Side-chain swaps in a minibinder against a Campylobacterales peptidase C-terminal domain protein

The target is the peptidase C-terminal archaeal/bacterial domain-containing protein from a Campylobacterales bacterium.

Target sequence: MRNLKQAGYNYMSTRGTLLKRGHYKTFKVFFYKGNSYAIFGTGDKSVKDLDVQVYDKDWNVVAEDYANSGPIYAVQVSPEQTGVFYVRTSMYDGKGYFFQTIGWK

Starting binder: DEKDKIIEERVKFLKEKLEEFKKDVKKEGGKLDFYVEFDKKTKTISFEFTNPKVSGKKLFIFNKWLRGFFDKVKKQ

Here is the predicted structure of the unmutated complex.
Amino acid sequence: MRNLKQAGYNYMSTRGTLLKRGHYKTFKVFFYKGNSYAIFGTGDKSVKDLDVQVYDKDWNVVAEDYANSGPIYAVQVSPEQTGVFYVRTSMYDGKGYFFQTIGWK
Amino acid sequence: DEKDKIIEERVKFLKEKLEEFKKDVKKEGGKLDFYVEFDKKTKTISFEFTNPKVSGKKLFIFNKWLRGFFDKVKKQ
Repeated sequence: MRNLKQAGYNYMSTRGTLLKRGHYKTFKVFFYKGNSYAIFGTGDKSVKDLDVQVYDKDWNVVAEDYANSGPIYAVQVSPEQTGVFYVRTSMYDGKGYFFQTIGWK
Repeated sequence: DEKDKIIEERVKFLKEKLEEFKKDVKKEGGKLDFYVEFDKKTKTISFEFTNPKVSGKKLFIFNKWLRGFFDKVKKQ
């Protein structure tokens, strides 16, 4: 994420790996109630359609970005509870390294 | 094999650059923790780093470098 600070977010983390079409990677994160988290994903030129789903500790979906087809995703989460969350990045089309950036405010 | 050795050298280079960035973050009063893993079977690098405090400009420059680095790794 290039403009986290311009949007008022403090930087939290960057994570990533290689994904092929039809595959996904889930990262375990810890969120605090009272914060707002911005989760951005981008990829290299070979990444064409990248999506995100955010799950709570019980694997209920609490946020997702299906409306944006393309090589980026963006979603905001205001957790209802402090604890473990899961952020799943899915490669619907293309292949390559993706870069997930999380900020908070 | 030779491809594994090349990628392992690139992983070493990435870790060296992360250490340099960690020093830059420390100069601003922050702390950077990072993790880099290479899976020989899939020839895939996985990475994570957290940075609770660093200027947005330095972070932007480093992220731009990081994307270029993985563009090169992908071409292997």

All structures and binding outcomes here are computed, and none has been measured.

1. Following Leu59→Val, Asn63→Leu and Lys74→Met, the binder is predicted to bind more strongly. Lys74 forms a salt bridge with target Asp44 and a hydrogen bond to target Ser46, whereas Met74 lies against the target's Leu18, Asp44, Lys95, Gly96 and Tyr97. Leu63 reaches target Met1 and Thr14, and Val59 keeps the contact with target Tyr11. Broader nonpolar packing may outweigh the lost salt bridge, though no single swap can be credited. All three carry forward into the parent, the best design so far.

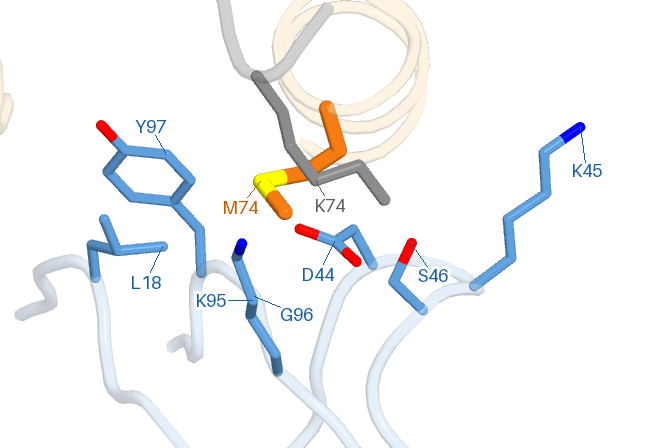
Lys74→Met, with the old side chain in gray, the new one in orange and target residues, including Leu18, Asp44 and Tyr97, in blue. Dashes in these pictures mark polar contacts in a single prediction; the text follows the consensus of the predictions, so the two can differ.

2. Predicted binding after Asn51→Tyr improves greatly. Both residues touch target Tyr11 and make a backbone hydrogen bond with target Met12. Tyrosine also lies along the target's Met12, Ser13 and Thr14 and hydrogen-bonds to Thr14. A broad ring with a polar tip seems well suited to covering this stretch of strand and its small hydroxyl side chains. This becomes the parent.

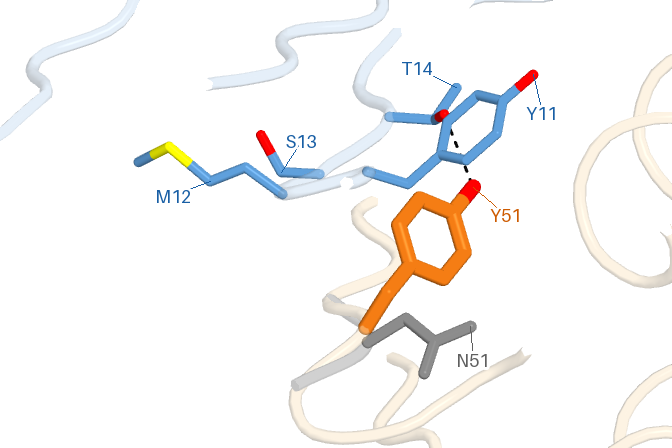
Asn51→Tyr beside target Tyr11, Met12, Ser13 and Thr14.

3. Thr44→Glu with Asp71→Asn leaves a much weaker predicted binder. The contacts hardly explain it: Glu44 still touches target Leu18, and Asn71 keeps the contacts with target Asp44 and Lys45 while removing a close pairing of negative charges. A carboxylate may be a poor neighbour for the leucine, but either swap could be responsible. The parent stays.

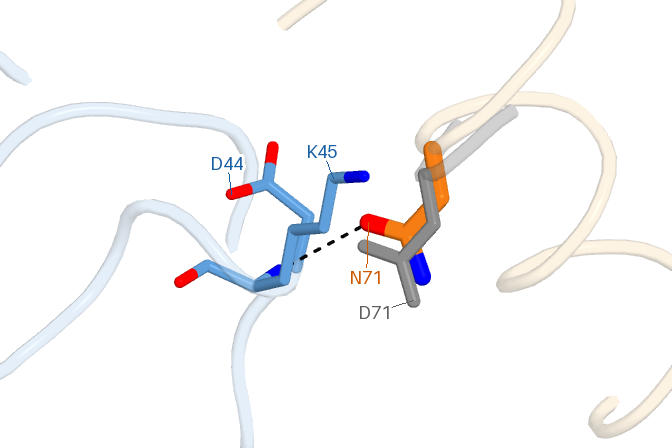
Asp71→Asn beside target Asp44 and Lys45.

4. With Phe60→Met and Phe70→Val, the binder is expected to bind more weakly. Met60 keeps target Asn3 and trades target Arg2 for Tyr11. Val70 still meets target Tyr97 and Phe99, but probably covers those rings less fully than phenylalanine does. The binder's Arg67 and Asp71 also lose their hydrogen bonds to the target backbone. Neither swap is kept.

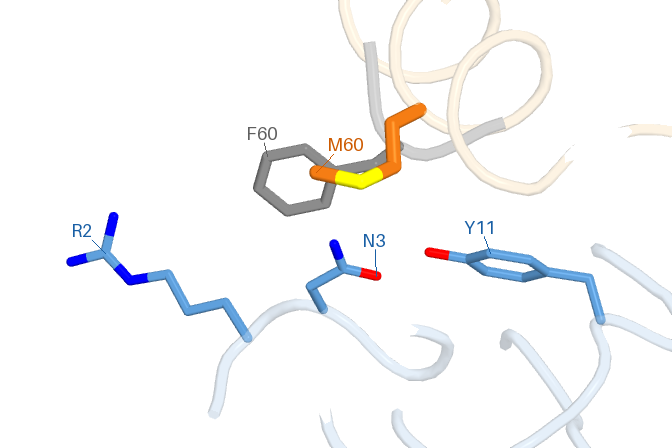
Phe60→Met near target Arg2, Asn3 and Tyr11.

5. Modelled binding after Phe60→Gln, Phe70→Tyr and Lys75→Gln deteriorates sharply, and the binder can no longer be placed reliably. In the parent, Phe60 touches target Arg2 and Asn3, Phe70 sits on target Tyr97 and Phe99, and Lys75 bonds with target Asp44 and Ser46. Making two nonpolar contacts more polar while removing a salt bridge could be too much, though there are no new contacts to check. All three are dropped.

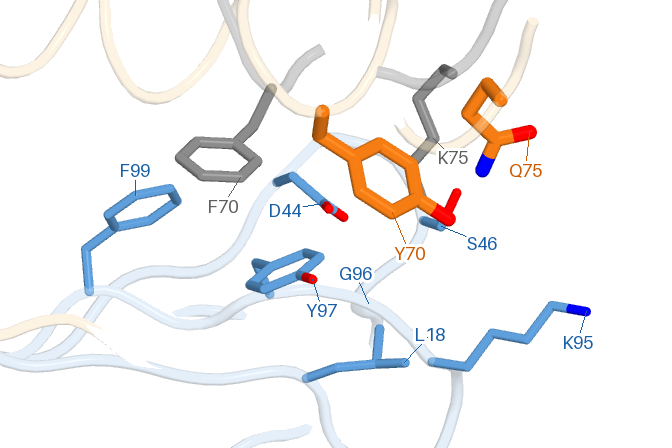
Phe70→Tyr and Lys75→Gln, with target residues including Asp44, Ser46, Tyr97 and Phe99.

6. Tyr35→Asn leaves a binder predicted to be about as good as the parent. This position is on the binder's first strand, and neither side chain makes lasting contact with the target, which probably explains the indifference. The parent keeps Tyr35.

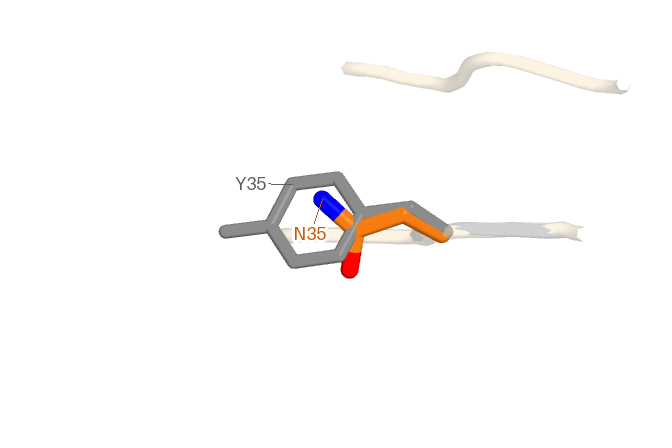
Tyr35→Asn, with no target residue near enough to draw.

7. Following Thr44→Glu, Thr50→Lys and Tyr51→Phe, the binder is predicted to bind far more weakly. Phe51 keeps the backbone bond to target Met12 but loses tyrosine's packing and its hydrogen bond to target Thr14, suggesting that the hydroxyl helps seat the ring. Lys50 brings a positive charge near target Arg15, and Glu44, still on target Leu18, recurs from design 3. Any of these could contribute, and none is kept.

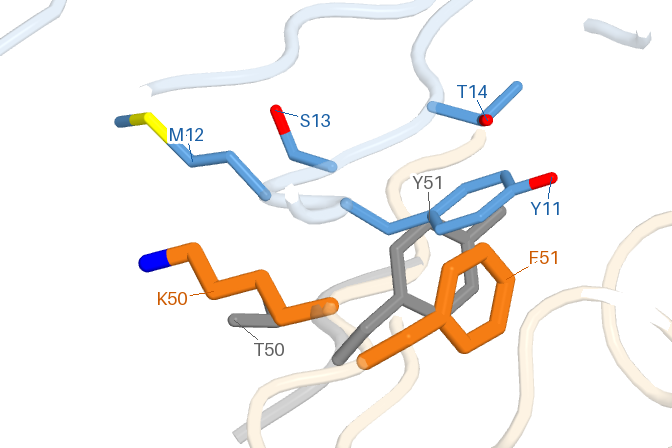
Tyr51→Phe and Thr50→Lys along target Tyr11 to Thr14.

8. Computed binding after Ile45→Leu and Leu66→Met deteriorates. Leu45, on the binder's second strand, keeps its backbone bonds to target Thr17 and Tyr97 and still rests on Tyr97. Met66, on the second helix, still meets target Phe99. The unchanged contacts offer no explanation, although a β-branched residue such as isoleucine generally suits a strand better. The parent stands.

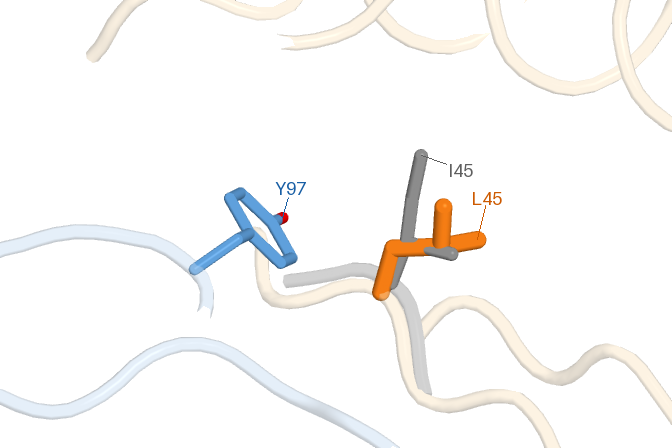
Ile45→Leu against target Tyr97.

9. Glu48→Tyr with Val59→Leu leaves a far weaker binder in the prediction. Tyr48 lies against target Ser13 and Arg15 but cannot replace glutamate's salt bridge to Arg15, a likely cost. Leu59 touches target Tyr11 just as valine does. Elsewhere, the binder's Tyr51 stops packing against target Thr14, and its Phe60 leaves target Arg2 and Asn3. Both swaps are discarded.

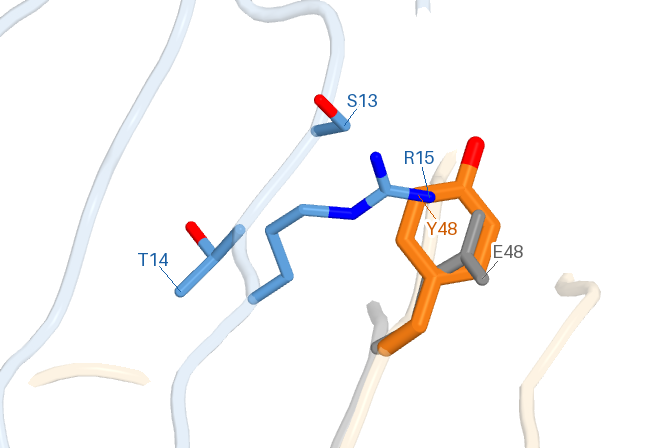
Glu48→Tyr beside target Ser13, Thr14 and Arg15.

10. With Leu18→Ala and Thr50→Arg, the binder is expected to bind more strongly. The contacts do not show why. Binder position 18, in the first helix, has no steady hold on the target with either residue, and Arg50 only grazes target Met12 and Ser13, as threonine does. The binder's Phe49 even stops packing against target Thr14. Both swaps enter the parent.

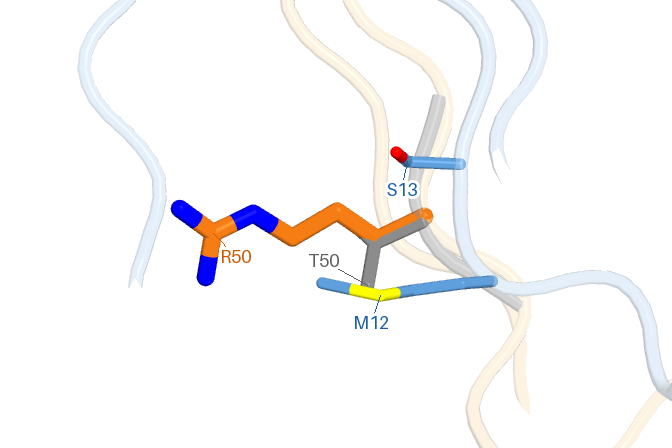
Thr50→Arg near target Met12 and Ser13.

11. Predicted binding after Phe47→Gly, Arg50→Ala and Asp71→Ser falls steeply, with no trustworthy arrangement of the complex. The parent's Phe47 lies on the target's Arg15, Gly16 and Phe99 and pairs with the Gly16 backbone. Glycine removes that ring and favors strands poorly, making it the main suspect. However, Asp71 also has contacts to lose, at target Asp44 and Lys45, and the swaps are not separated. The parent is unchanged.

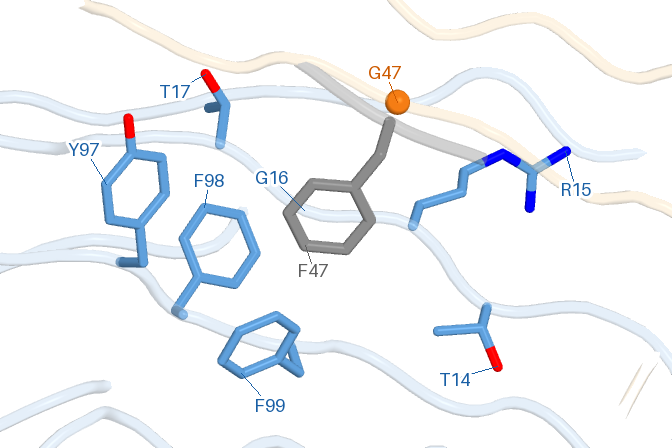
Phe47→Gly, with target residues including Arg15, Gly16 and Phe99.

12. Phe49→Gln leaves a much weaker predicted binder. Glutamine keeps the backbone bond to target Thr14 and adds packing and a hydrogen bond with target Tyr11. Meanwhile, the binder's Tyr51 loses its packing with target Tyr11 and Ser13 and its hydrogen bond to Thr14. Phenylalanine may therefore matter mostly by supporting the local structure that positions Tyr51. Phe49 stays.

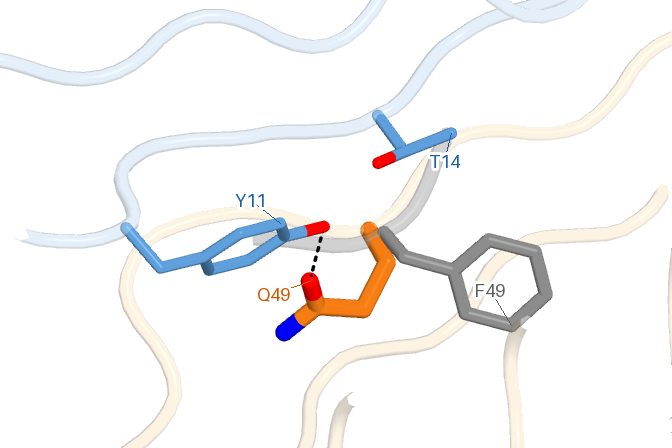
Phe49→Gln beside target Tyr11 and Thr14.

13. Following Tyr51→Lys, the binder is predicted to bind far more weakly. Only the backbone bond to target Met12 survives at this position, and the binder's Met74 also loses part of its patch. As with asparagine and phenylalanine, the inference is that lysine lacks tyrosine's useful combination of ring and hydroxyl. The parent keeps Tyr51.

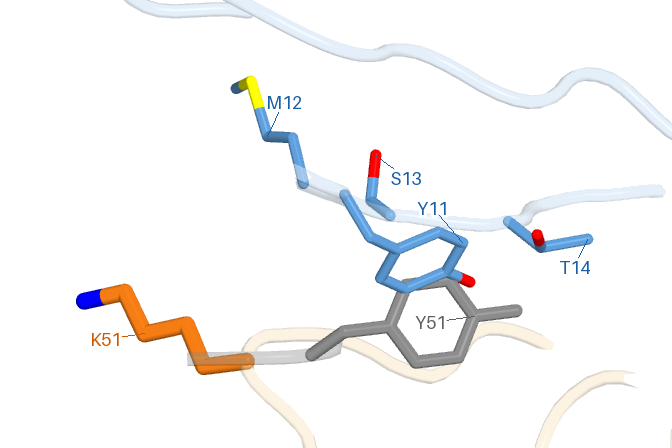
Tyr51→Lys along target Tyr11 to Thr14.

14. Modelled binding after Gly56→Lys, Phe60→Leu and Asp71→His deteriorates. Lys56 reaches the target's Lys5, Asn10 and Tyr11 and bonds to the Tyr9 backbone, while Leu60 trades target Asn3 for Met1, Arg2 and Tyr11. Farther along the helix, His71 touches only target Lys45, Arg67 loses its bond to target Gly43, and Met74 leaves target Leu18 and Asp44. Gains at one end of the helix seem not to repay losses at the other. The swaps are dropped.

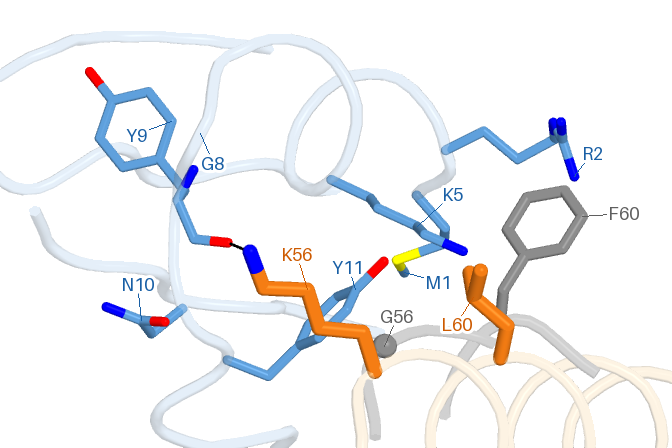
Gly56→Lys and Phe60→Leu, with target residues including Met1, Arg2, Lys5, Tyr9 and Tyr11.

15. Arg67→Ala leaves a binder predicted to be far weaker. Arginine rests on target Phe99 and hydrogen-bonds to the backbone of target Gly43, whereas alanine scarcely reaches the ring. The binder's Asp71 and Met74 lose contacts too. Arginine's long chain and polar tip probably anchor this part of the helix, and it is retained.

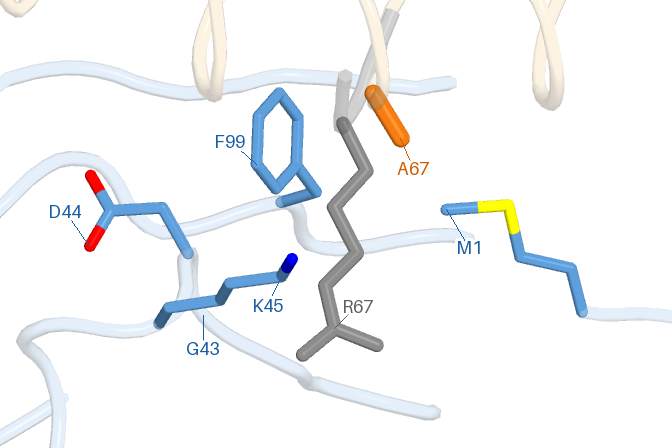
Arg67→Ala, with target residues including Gly43 and Phe99.

16. With Phe47→Val and Phe70→Ile, the binder is expected to bind far more weakly, and no dependable binding position emerges. In the parent, both rings meet target Phe99, one from the strand and one from the helix. Smaller branched side chains probably cannot fill the same space despite being hydrophobic, though their separate costs are unknown. Both phenylalanines stay.

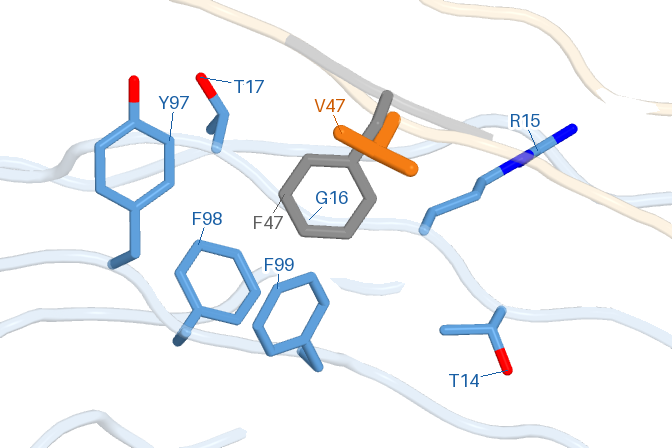
Phe47→Val, with target residues including Arg15, Gly16, Tyr97 and Phe99.

17. Computed binding after Val59→Leu and Met74→Arg deteriorates greatly. Leu59 still touches target Tyr11. Arg74 behaves like the original lysine, forming a salt bridge with target Asp44 and a hydrogen bond to target Ser46 while giving up the target's Leu18, Lys95, Gly96 and Tyr97. This again suggests that packing is worth more here than charge pairing, although Leu59 may share the cost. The parent stands.

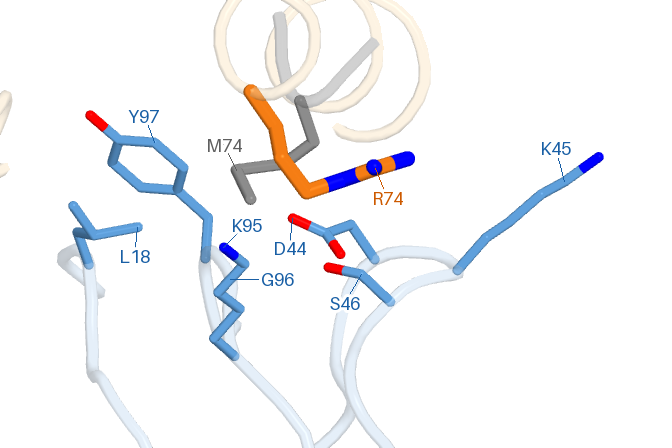
Met74→Arg, with target residues including Leu18, Asp44, Ser46 and Tyr97.

18. Tyr51→His with Met74→Gln leaves a much weaker predicted binder. His51 keeps only the backbone bond to target Met12, so its smaller ring does not reproduce tyrosine's contacts. Gln74 is about as long as methionine but touches only target Asp44, perhaps because an amide suits the patch poorly. The binder's Val59 also loses target Tyr11. Neither swap is kept.

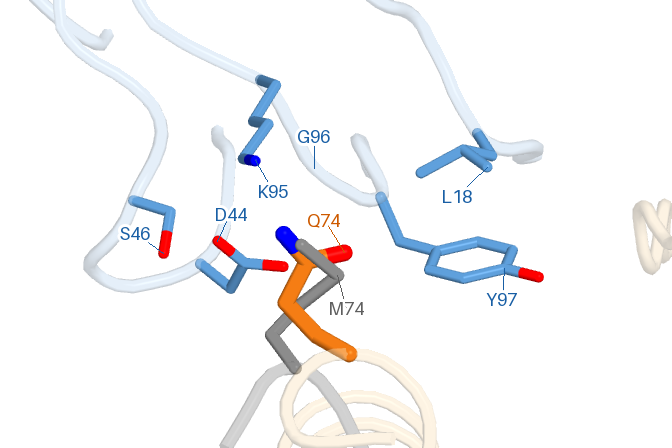
Met74→Gln, with target residues including Leu18, Asp44, Lys95 and Tyr97.

19. Following Leu63→Glu, the binder is predicted to bind more weakly. Glutamate stays against target Thr14 and adds hydrogen bonds to it and to target Thr101, while the binder's Met74 loses target Asp44 and Lys95. The new bonds may not repay the cost of taking a charged group out of water. Leu63 stays.

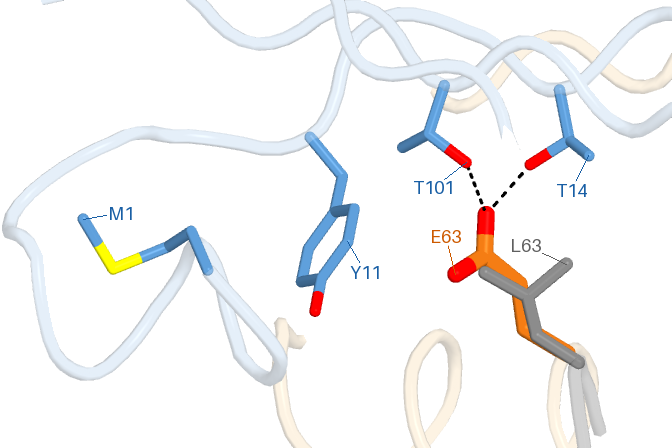
Leu63→Glu near target Met1, Tyr11, Thr14 and Thr101.

The best overall is design 10, which carries Leu18→Ala, Thr50→Arg, Asn51→Tyr, Leu59→Val, Asn63→Leu and Lys74→Met. It is predicted to bind far more strongly than the starting binder, with a confidently modelled interface.

Final sequence: DEKDKIIEERVKFLKEKAEEFKKDVKKEGGKLDFYVEFDKKTKTISFEFRYPKVSGKKVFIFLKWLRGFFDKVMKQ

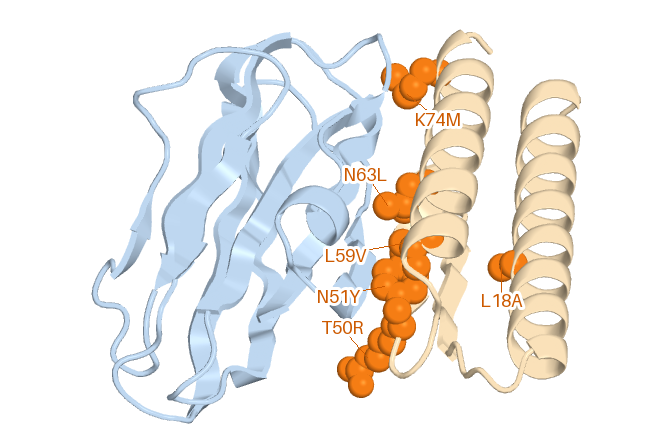
The final complex, with the target in pale blue, the binder in pale orange and side chains that differ from the start as orange spheres.

The predictions favor a binder that pairs its second strand with the target's Met12 to Thr17 stretch and lays its second helix across target Tyr97 and Phe99. The best-supported choices, each tested alone, are Tyr51 for its packing and hydrogen bond at target Thr14, Phe49 as its likely support, Arg67 between target Phe99 and Gly43, and nonpolar Leu63 against target Thr14.

Combined swaps add less certain preferences: phenylalanines at binder positions 47 and 70 around target Phe99, flexible nonpolar Met74 between target Leu18 and Tyr97, and acidic Glu48 opposite target Arg15. They also favor keeping the binder's Thr44, Ile45, Val59, Phe60, Leu66 and Asp71, the last despite its nearness to target Asp44.

The predictions argue against shrinking the binder's aromatic side chains, replacing Tyr51 even with another ring, or trading nonpolar packing for extra polar bonds. They favor new contacts only where those of Tyr51, Arg67 and Met74 stay intact.